The target is an OmpR/PhoB-type domain-containing protein from Micromonospora acroterricola, and the sequence used here may be only one domain of it. Domains of this family typically bind DNA. The binder is a nanobody, a single antibody domain that reaches its target through three loops, CDR1, CDR2 and CDR3. Both chains are numbered sequentially along the sequences shown, not by an antibody scheme.

Target sequence: MREFELLHLLMLHARRVVTRHQINRLLWSGEGDASNSLNVHIRRLRRRLGDNLRKPSIIVSVRGMGYRLDPP

Starting nanobody: QVQLQESGGGLVQPGGSLRLSCAASGTTYRLLLLGWYRQAPGKERELVASIFRGGDARYAESVEGRFTISRDNVKNTLYLQMNSLKPEDTAMYYCRDDLYGSWGQGTQVTVSS

Co-folded model of the target and the binder:
């Protein structure tokens, strides 16, 4: 389950930015769909965590860089 | 550190119901994925159900339709409603913080005539 693995990676680096490149390299190594699907997986993970999809506070987008998990 | 304490186990007749609870304390804001597991004598511990903080749940095939996992994120309590219990559901039941691997001490469920 990619959402579980994504959550694990973000929690390992809690409160720090994990770049899109780092996410793609660690989770989708050898797969061709990672750049197009990351936004979908983040949205799904936010929903599963009960994060606010319009104003996320648990999985925060860091513009131009990637994502940061802020434990609620 | 999170501490997990199960309760609600007991002896019940086939076809009966039980509701297990797991109270979490400590670093509870990290409880993003929780699960119930069980272990019968001589068997490996197996996943029964898991639930994300947002309420999305998964079940083992053997319990789907009979068990319902739920959680109260305000009380930091995980629940397992077990209906239509069968003798093969007899096991020690554990709650777990699936992301970090913390376990409770377990609560015994015994289904016998």

Structures and outcomes alike are computed, not measured: each change is judged by scoring the interface that a model builds for it. Whether any of these designs really binds is unknown.

The site on the target is largely greasy. Phe4, Leu7 and Met11 lie on a helix, Met1 sits in the loop before it, and Pro71 and Pro72 lie near the chain's end. Beside this patch is a second helix carrying Arg48 and Leu49, so positive charge borders the hydrophobic surface.

In the starting model, the binder's CDR1 lays Leu32 against the target's Leu7, Met11 and Pro72, and Leu33 against Phe4. CDR2 covers the Arg48 side: Gly54 makes a backbone-to-backbone hydrogen bond with Arg48, and Asp56 forms a salt bridge with it. From CDR3, Leu99 rests on Leu7, His8 and Met11, while Tyr100 touches Met11.

Each step below starts from the parent, meaning the best design so far.

## Step 1: R30K

The change is R30K, in CDR1 of the binder. Predicted binding is essentially unchanged, and the parent stays as it is.

In the parent, Arg30 lies against the target's Met11. The model does not place Lys30 reliably, so its contacts cannot be read. The swap keeps a long, positively charged side chain, which may be why so little changes.

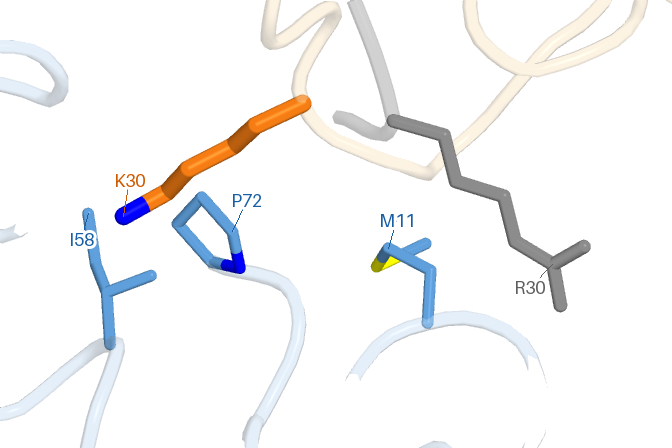
Close-up of R30K laid onto the earlier design's pose, with the old side chain in gray, the new one in orange and the target's Met11, Ile58 and Pro72 in blue. Dashes in these pictures mark polar contacts in a single prediction; the text goes by what most predictions agree on, which may be fewer bonds.

## Step 2: L32V + L99I

Two changes arrive together: L32V in CDR1 and L99I in CDR3. The pair is inferior by the score, and the parent is kept.

Leu32 packs against the target's Leu7, Met11 and Pro72 in the parent, and Leu99 against Leu7, His8 and Met11. Neither Val32 nor Ile99 settles into a dependable position in the model. Both replacements are still hydrophobic, so polarity is not the issue; their different shapes may fill the greasy patch less well. Nothing here separates the effect of one change from the other.

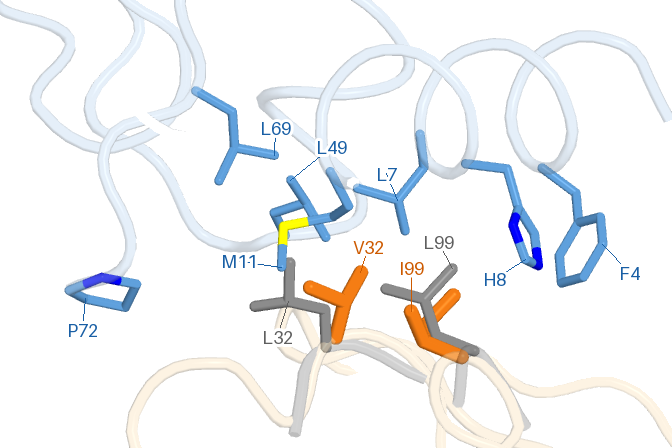
Close-up of L32V and L99I laid onto the earlier design's pose, with the target's Phe4, Leu7, His8, Met11, Leu49, Leu69 and Pro72.

## Step 3: G54F

G54F puts a large aromatic side chain in CDR2 where there was none. Computed binding goes up by a wide margin, and the variant becomes the new parent.

Gly54 offers the target only a backbone hydrogen bond with Arg48. Phe54 keeps that bond and adds side-chain packing on Arg48, Leu49 and Gly50. The likely benefit is this extra hydrophobic surface, but the whole pose also shifts, so the gain cannot be pinned to the ring alone. Elsewhere in CDR2, Phe52 trades Met1 for Glu3, and Arg53 gives up its packing on Leu49 while its backbone bonds to that of Arg48. Arg58 leaves Met1. Asp56 now lies near the target's Glu3, another negative charge.

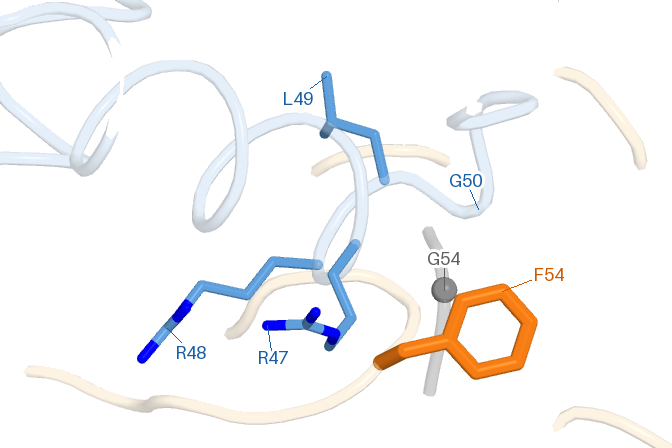
Close-up of G54F with the target's Arg47, Arg48, Leu49 and Gly50.

## Step 4: L32W

Position 32 in CDR1 comes up again, this time with L32W. Predicted binding is much weaker, so the parent does not change.

Since the pose shifted, Leu32 has packed on the target's Leu49, Ile58 and Pro72. The model finds no reliable placement for Trp32. Tryptophan is hydrophobic too, so size is the more plausible problem: the space that holds a leucine may not admit a double ring.

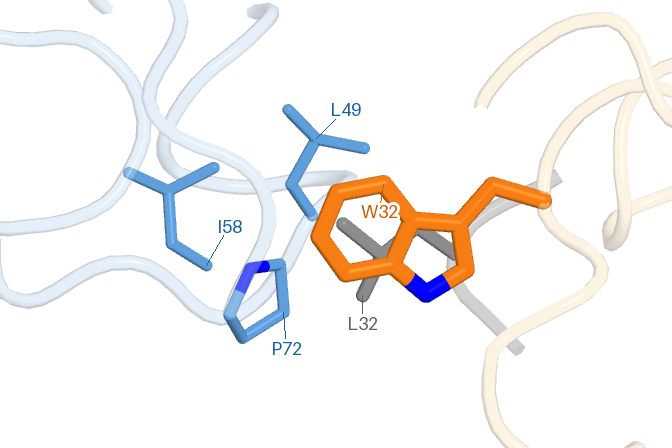
Close-up of L32W with the target's Leu49, Ile58 and Pro72.

## Step 5: L33V + L99M

This step joins L33V in CDR1 to L99M in CDR3. Together they are superior by the score, a plain gain, and both are carried into the new parent.

Leu33 packs on the target's Phe4 and Leu7, whereas the shorter Val33 only grazes those two and Leu49. At the other position, contact grows: Leu99 reaches Met11 alone, and Met99 covers both Leu7 and Met11. A long, flexible, hydrophobic side chain suits such a surface, which makes Met99 a reasonable candidate for the benefit. That remains a guess, because neither change is tried alone.

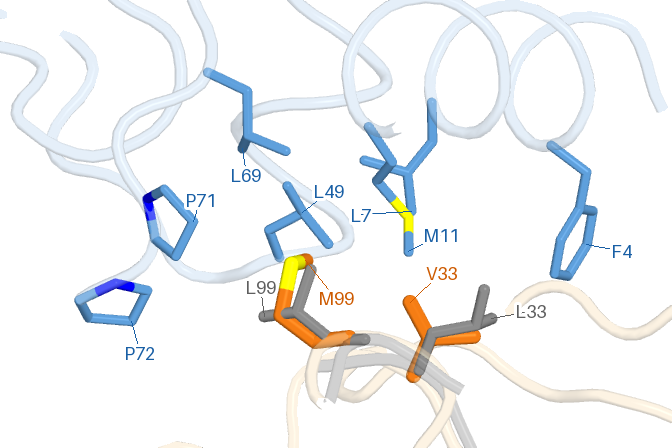
Close-up of L33V and L99M with the target's Phe4, Leu7, Met11, Leu49, Leu69, Pro71 and Pro72.

## Step 6: L32W

L32W returns, now in the new parent with Val33 and Met99 around it. Once more predicted binding is strongly reduced, and the parent stands.

Here Leu32 packs on the target's Ile58 and Pro72. Trp32 again has no position the model can trust. The altered neighbors do not make room for it, which fits the earlier inference that the side chain is too large.

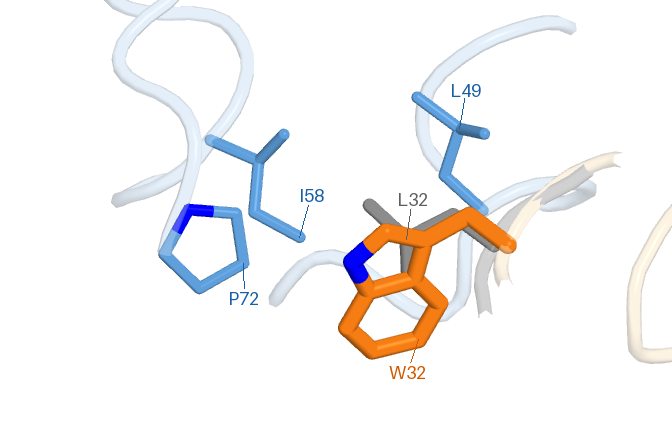
Close-up of L32W with the target's Leu49, Ile58 and Pro72.

## Step 7: L32W + Y100R

The same tryptophan change is now paired with Y100R in CDR3. Computed binding goes down sharply; the parent is retained.

Leu32 gives up its packing on the target's Ile58 and Pro72. Tyr100, which packs on Pro71 and uses its side chain to hydrogen-bond the backbone of Pro72, is replaced by an arginine with no dependable placement. Trp32 is just as uncertain. L32W alone already brings a large drop in this parent, so this pair says little about what Y100R contributes.

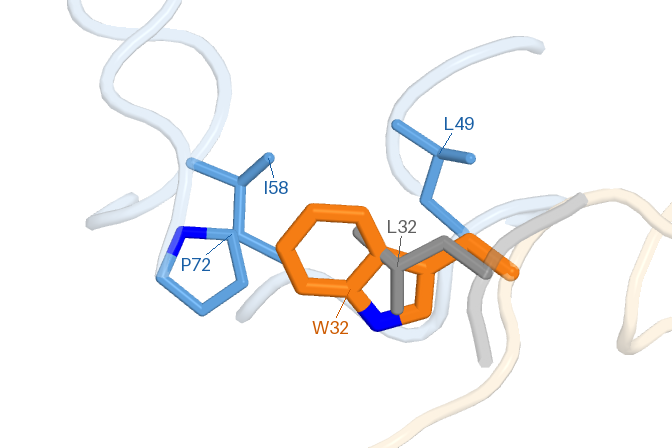
Close-up of L32W, from the design that also carries Y100R, with the target's Leu49, Ile58 and Pro72.

## Step 8: Y100R

Y100R is now tested by itself. The variant is far inferior by the score, and the parent remains.

This isolates the tyrosine's role. Tyr100 both packs on the target's Pro71 and hydrogen-bonds the backbone of Pro72; Arg100 merely brushes Pro72. An aromatic ring sits well against proline, while arginine brings a charge that these residues do nothing to balance. That mismatch probably accounts for much of the loss.

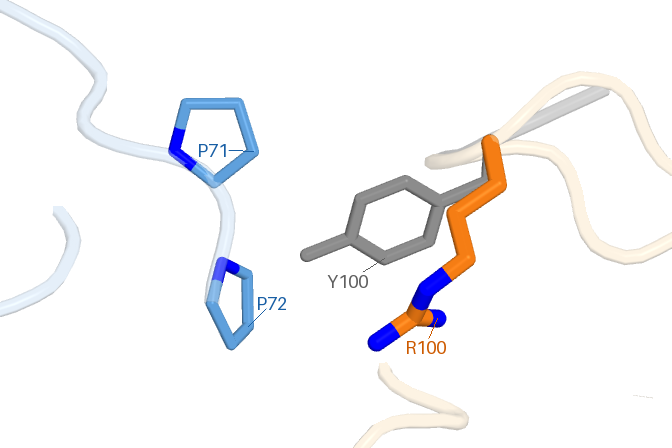
Close-up of Y100R with the target's Pro71 and Pro72.

## Step 9: F52L

In CDR2, F52L replaces an aromatic side chain with a smaller aliphatic one. Predicted binding is about unchanged, and the parent is not replaced.

Phe52 spreads over the target's Glu3, Phe4, Leu45, Arg48 and Leu49, but Leu52 keeps only Phe4 and Arg48. Other binder residues shift in partial compensation: Ser50 packs on Phe4, Arg53 on Leu49, and Met99 exchanges Leu7 for Pro71. The hydrophobic character survives the change, and that may be what matters most here.

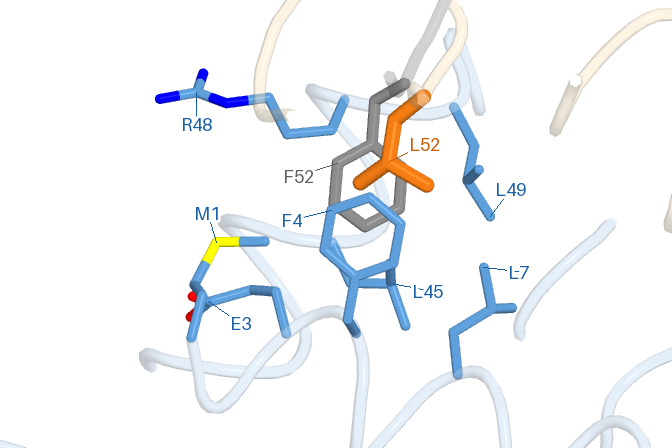
Close-up of F52L with the target's Met1, Glu3, Phe4, Leu7, Leu45, Arg48 and Leu49.

## Step 10: S50W

S50W swaps one of the smaller side chains in CDR2 for the largest. Predicted binding is far weaker, leaving the parent in place.

Ser50 has only a marginal contact with the target's Phe4, so little direct contact is at stake. Trp50 cannot be placed with confidence. Its bulk is the likeliest difficulty, since a greasy side chain near Phe4 is not unsuitable in itself.

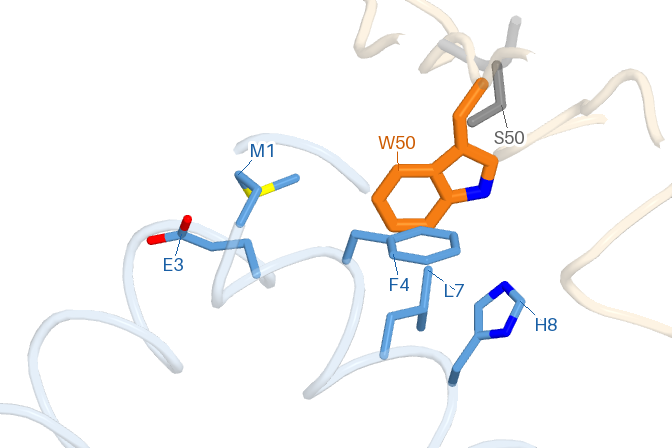
Close-up of S50W with the target's Met1, Glu3, Phe4, Leu7 and His8.

## Step 11: D56Y

D56Y, also in CDR2, removes a negative charge and adds an aromatic ring. Computed binding falls by a large amount, and the parent holds.

Asp56 packs on the target's Arg48 and forms a salt bridge with it, though it also lies close to the like-charged Glu3. Tyr56 packs on Phe4 and Arg48, and its side chain hydrogen-bonds the backbone of Met1. Despite these contacts, Arg53 and Phe54 lose their backbone bonds with Arg48, and Phe54 no longer packs on that residue. The bulky tyrosine may be displacing the loop. New packing by Leu32 on Leu49, Ser50 on Phe4 and Phe52 on Leu7 does not make up the difference.

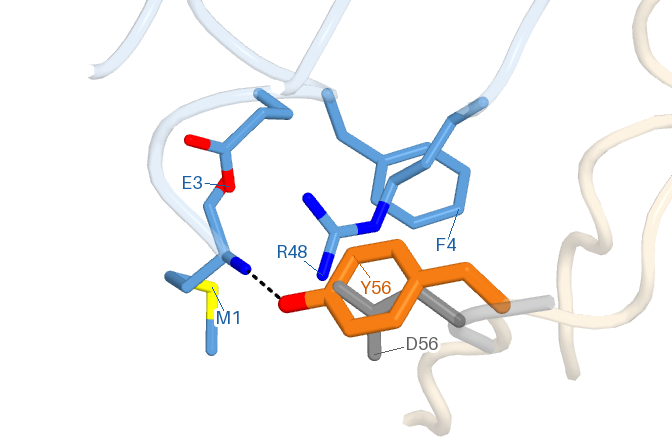
Close-up of D56Y with the target's Met1, Glu3, Phe4 and Arg48.

## Step 12: D98E + Y100R

Two CDR3 changes come together, D98E and Y100R. The result is far inferior by the score, and the parent is unchanged.

Asp98 only skims the target's Met11, and Glu98 does the same with its charge preserved. Arg100 keeps no steady contact, so the tyrosine's packing on Pro71 and its hydrogen bond to the Pro72 backbone both disappear. Phe54 also loses Leu49, while Leu32 gains it. Because Y100R alone already costs a great deal, the effect of D98E stays unknown.

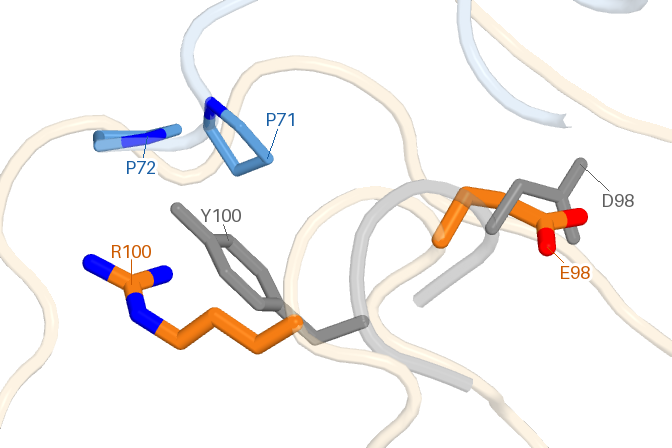
Close-up of D98E and Y100R with the target's Pro71 and Pro72.

## Step 13: R53Y

R53Y exchanges a charged CDR2 side chain for an aromatic one. Predicted binding is greatly reduced, and the parent carries on.

Arg53's listed contact is a hydrogen bond between its backbone and that of the target's Arg48. Tyr53 has no trustworthy placement. Tyrosine also has a backbone that could make such a bond, so the contacts alone do not explain the size of the drop.

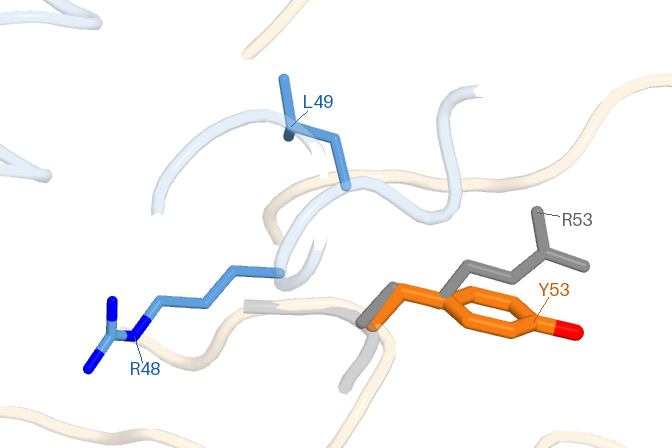
Close-up of R53Y with the target's Arg48 and Leu49.

## Step 14: R58G

At the far end of CDR2, R58G removes a long side chain entirely. Computed binding drops heavily; the parent is kept.

Arg58 packs on the target's Phe4, which Gly58 scarcely meets. Losing that cover is a probable part of the cost. The surroundings change as well: Leu32 leaves Ile58, Phe52 leaves Glu3, and Arg53 loses its backbone bond with Arg48. In return, Ser50 packs on Phe4, Phe52 on Leu7, and Asp98 hydrogen-bonds His8, but the balance is still strongly unfavorable in the prediction.

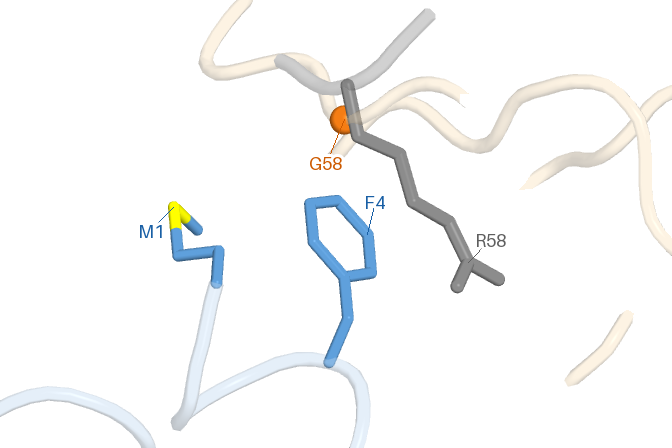
Close-up of R58G with the target's Met1 and Phe4.

## Step 15: D98Y

D98Y places an aromatic residue in CDR3 where there was an acid. By the score it is far inferior, and the parent remains in force.

Direct contact says almost nothing, as Asp98 and Tyr98 each just touch the target's Met11. The larger differences lie in CDR2, where Arg53 and Phe54 lose their backbone bonds with Arg48 and Phe54 stops packing on it. Leu32 gains Leu49, Ser50 gains Phe4 and Phe52 gains Met1. The lost hold on Arg48 is a plausible reason for the fall, though why a change at position 98 leads to it is unclear.

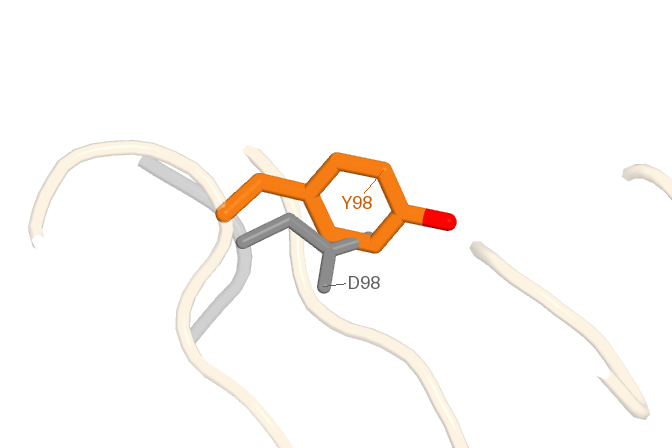
Close-up of D98Y, where no target residue is close enough to be drawn.

## Step 16: L32E + R53Y

L32E in CDR1 is combined with the already tested R53Y in CDR2. Predicted binding is much weaker, and the parent stays.

Leu32's packing on the target's Ile58 and Pro72 and Arg53's backbone bond with Arg48 are both at stake, and neither new side chain is placed reliably. A negative charge looks ill suited to Ile58 and Pro72. Still, R53Y alone brings a comparably large loss, so the share due to L32E cannot be told.

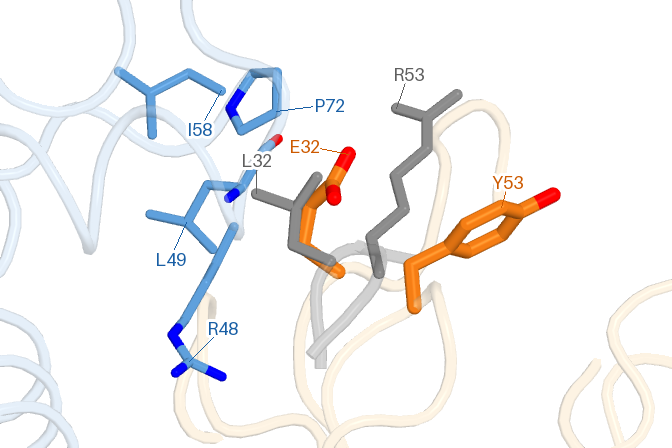
Close-up of L32E and R53Y with the target's Arg48, Leu49, Ile58 and Pro72.

## Step 17: D56G

Position 56 is revisited with D56G, which strips the side chain away. Predicted binding is plainly improved, and the variant becomes the parent.

The change gives up Asp56's packing on the target's Arg48 and the salt bridge with it; Gly56 only lightly meets Met1, Phe4 and Arg48. It also takes a negative charge away from Glu3, and relief of that repulsion may outweigh the lost bridge. Removing the charge is not enough by itself, since D56Y does that too and fares badly. Small size appears to matter as well.

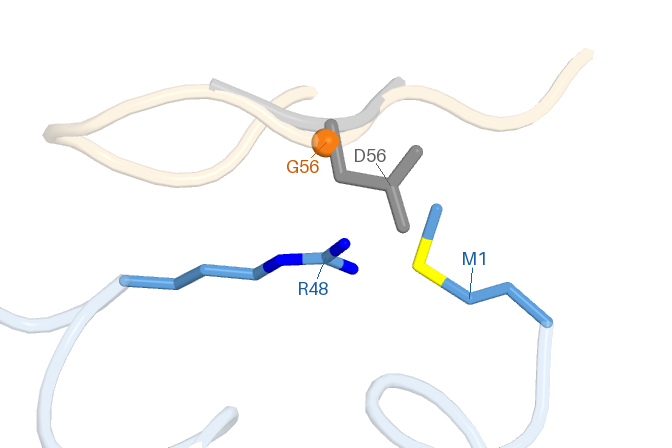
Close-up of D56G with the target's Met1 and Arg48.

## The final design

The last parent is the best design overall. It differs from the start by L33V, G54F, D56G and L99M, and its predicted binding is far stronger than the starting design's.

Final nanobody: QVQLQESGGGLVQPGGSLRLSCAASGTTYRLLVLGWYRQAPGKERELVASIFRFGGARYAESVEGRFTISRDNVKNTLYLQMNSLKPEDTAMYYCRDDMYGSWGQGTQVTVSS

The model is confident in this interface. Phe52 and Phe54 cover much of the Arg48 and Leu49 side, Met99 lies on Leu7 and Met11, and Tyr100 holds Pro71 and Pro72.

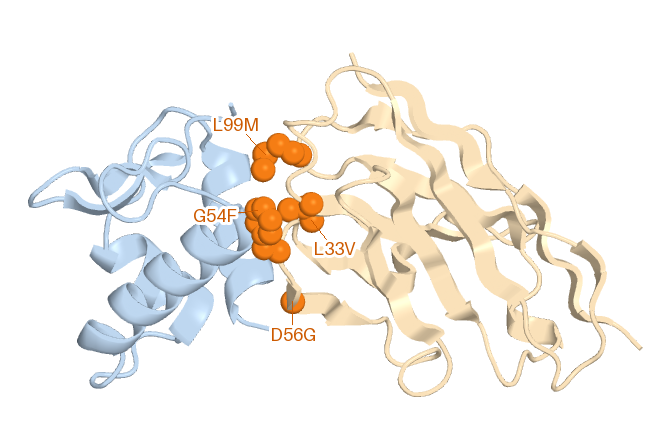
The whole final complex, with the target in pale blue, the binder in pale orange and the side chains that differ from the start as orange spheres.

## What this target wants from a binder

The predictions favor a binder that covers the greasy patch with hydrophobic side chains of fitting size and keeps its CDR2 backbone bonded to the target's Arg48.

In CDR2, position 54 gives the largest predicted gain when glycine becomes phenylalanine. Position 52 should stay hydrophobic, with phenylalanine and leucine scoring about alike. Position 56 favors glycine over aspartate, and aspartate over tyrosine, so small and uncharged is the best guide. Arginine is preferred to tyrosine at 53 and to glycine at 58, and serine to tryptophan at 50.

In CDR1, leucine is the safest choice at 32: tryptophan fails there repeatedly, while valine and glutamate appear only alongside other changes. Position 30 accepts arginine or lysine.

In CDR3, tyrosine at 100 suits the two prolines and arginine does not. Aspartate at 98 is better left than turned into tyrosine; glutamate is unresolved. Methionine at 99 looks promising, but it is tested only together with valine at 33, so the credit belongs to the pair.

What to avoid, on these predictions, is extra bulk at 32, 50 or 56, a charge facing Pro71 and Pro72, and any change that loosens CDR2 from Arg48.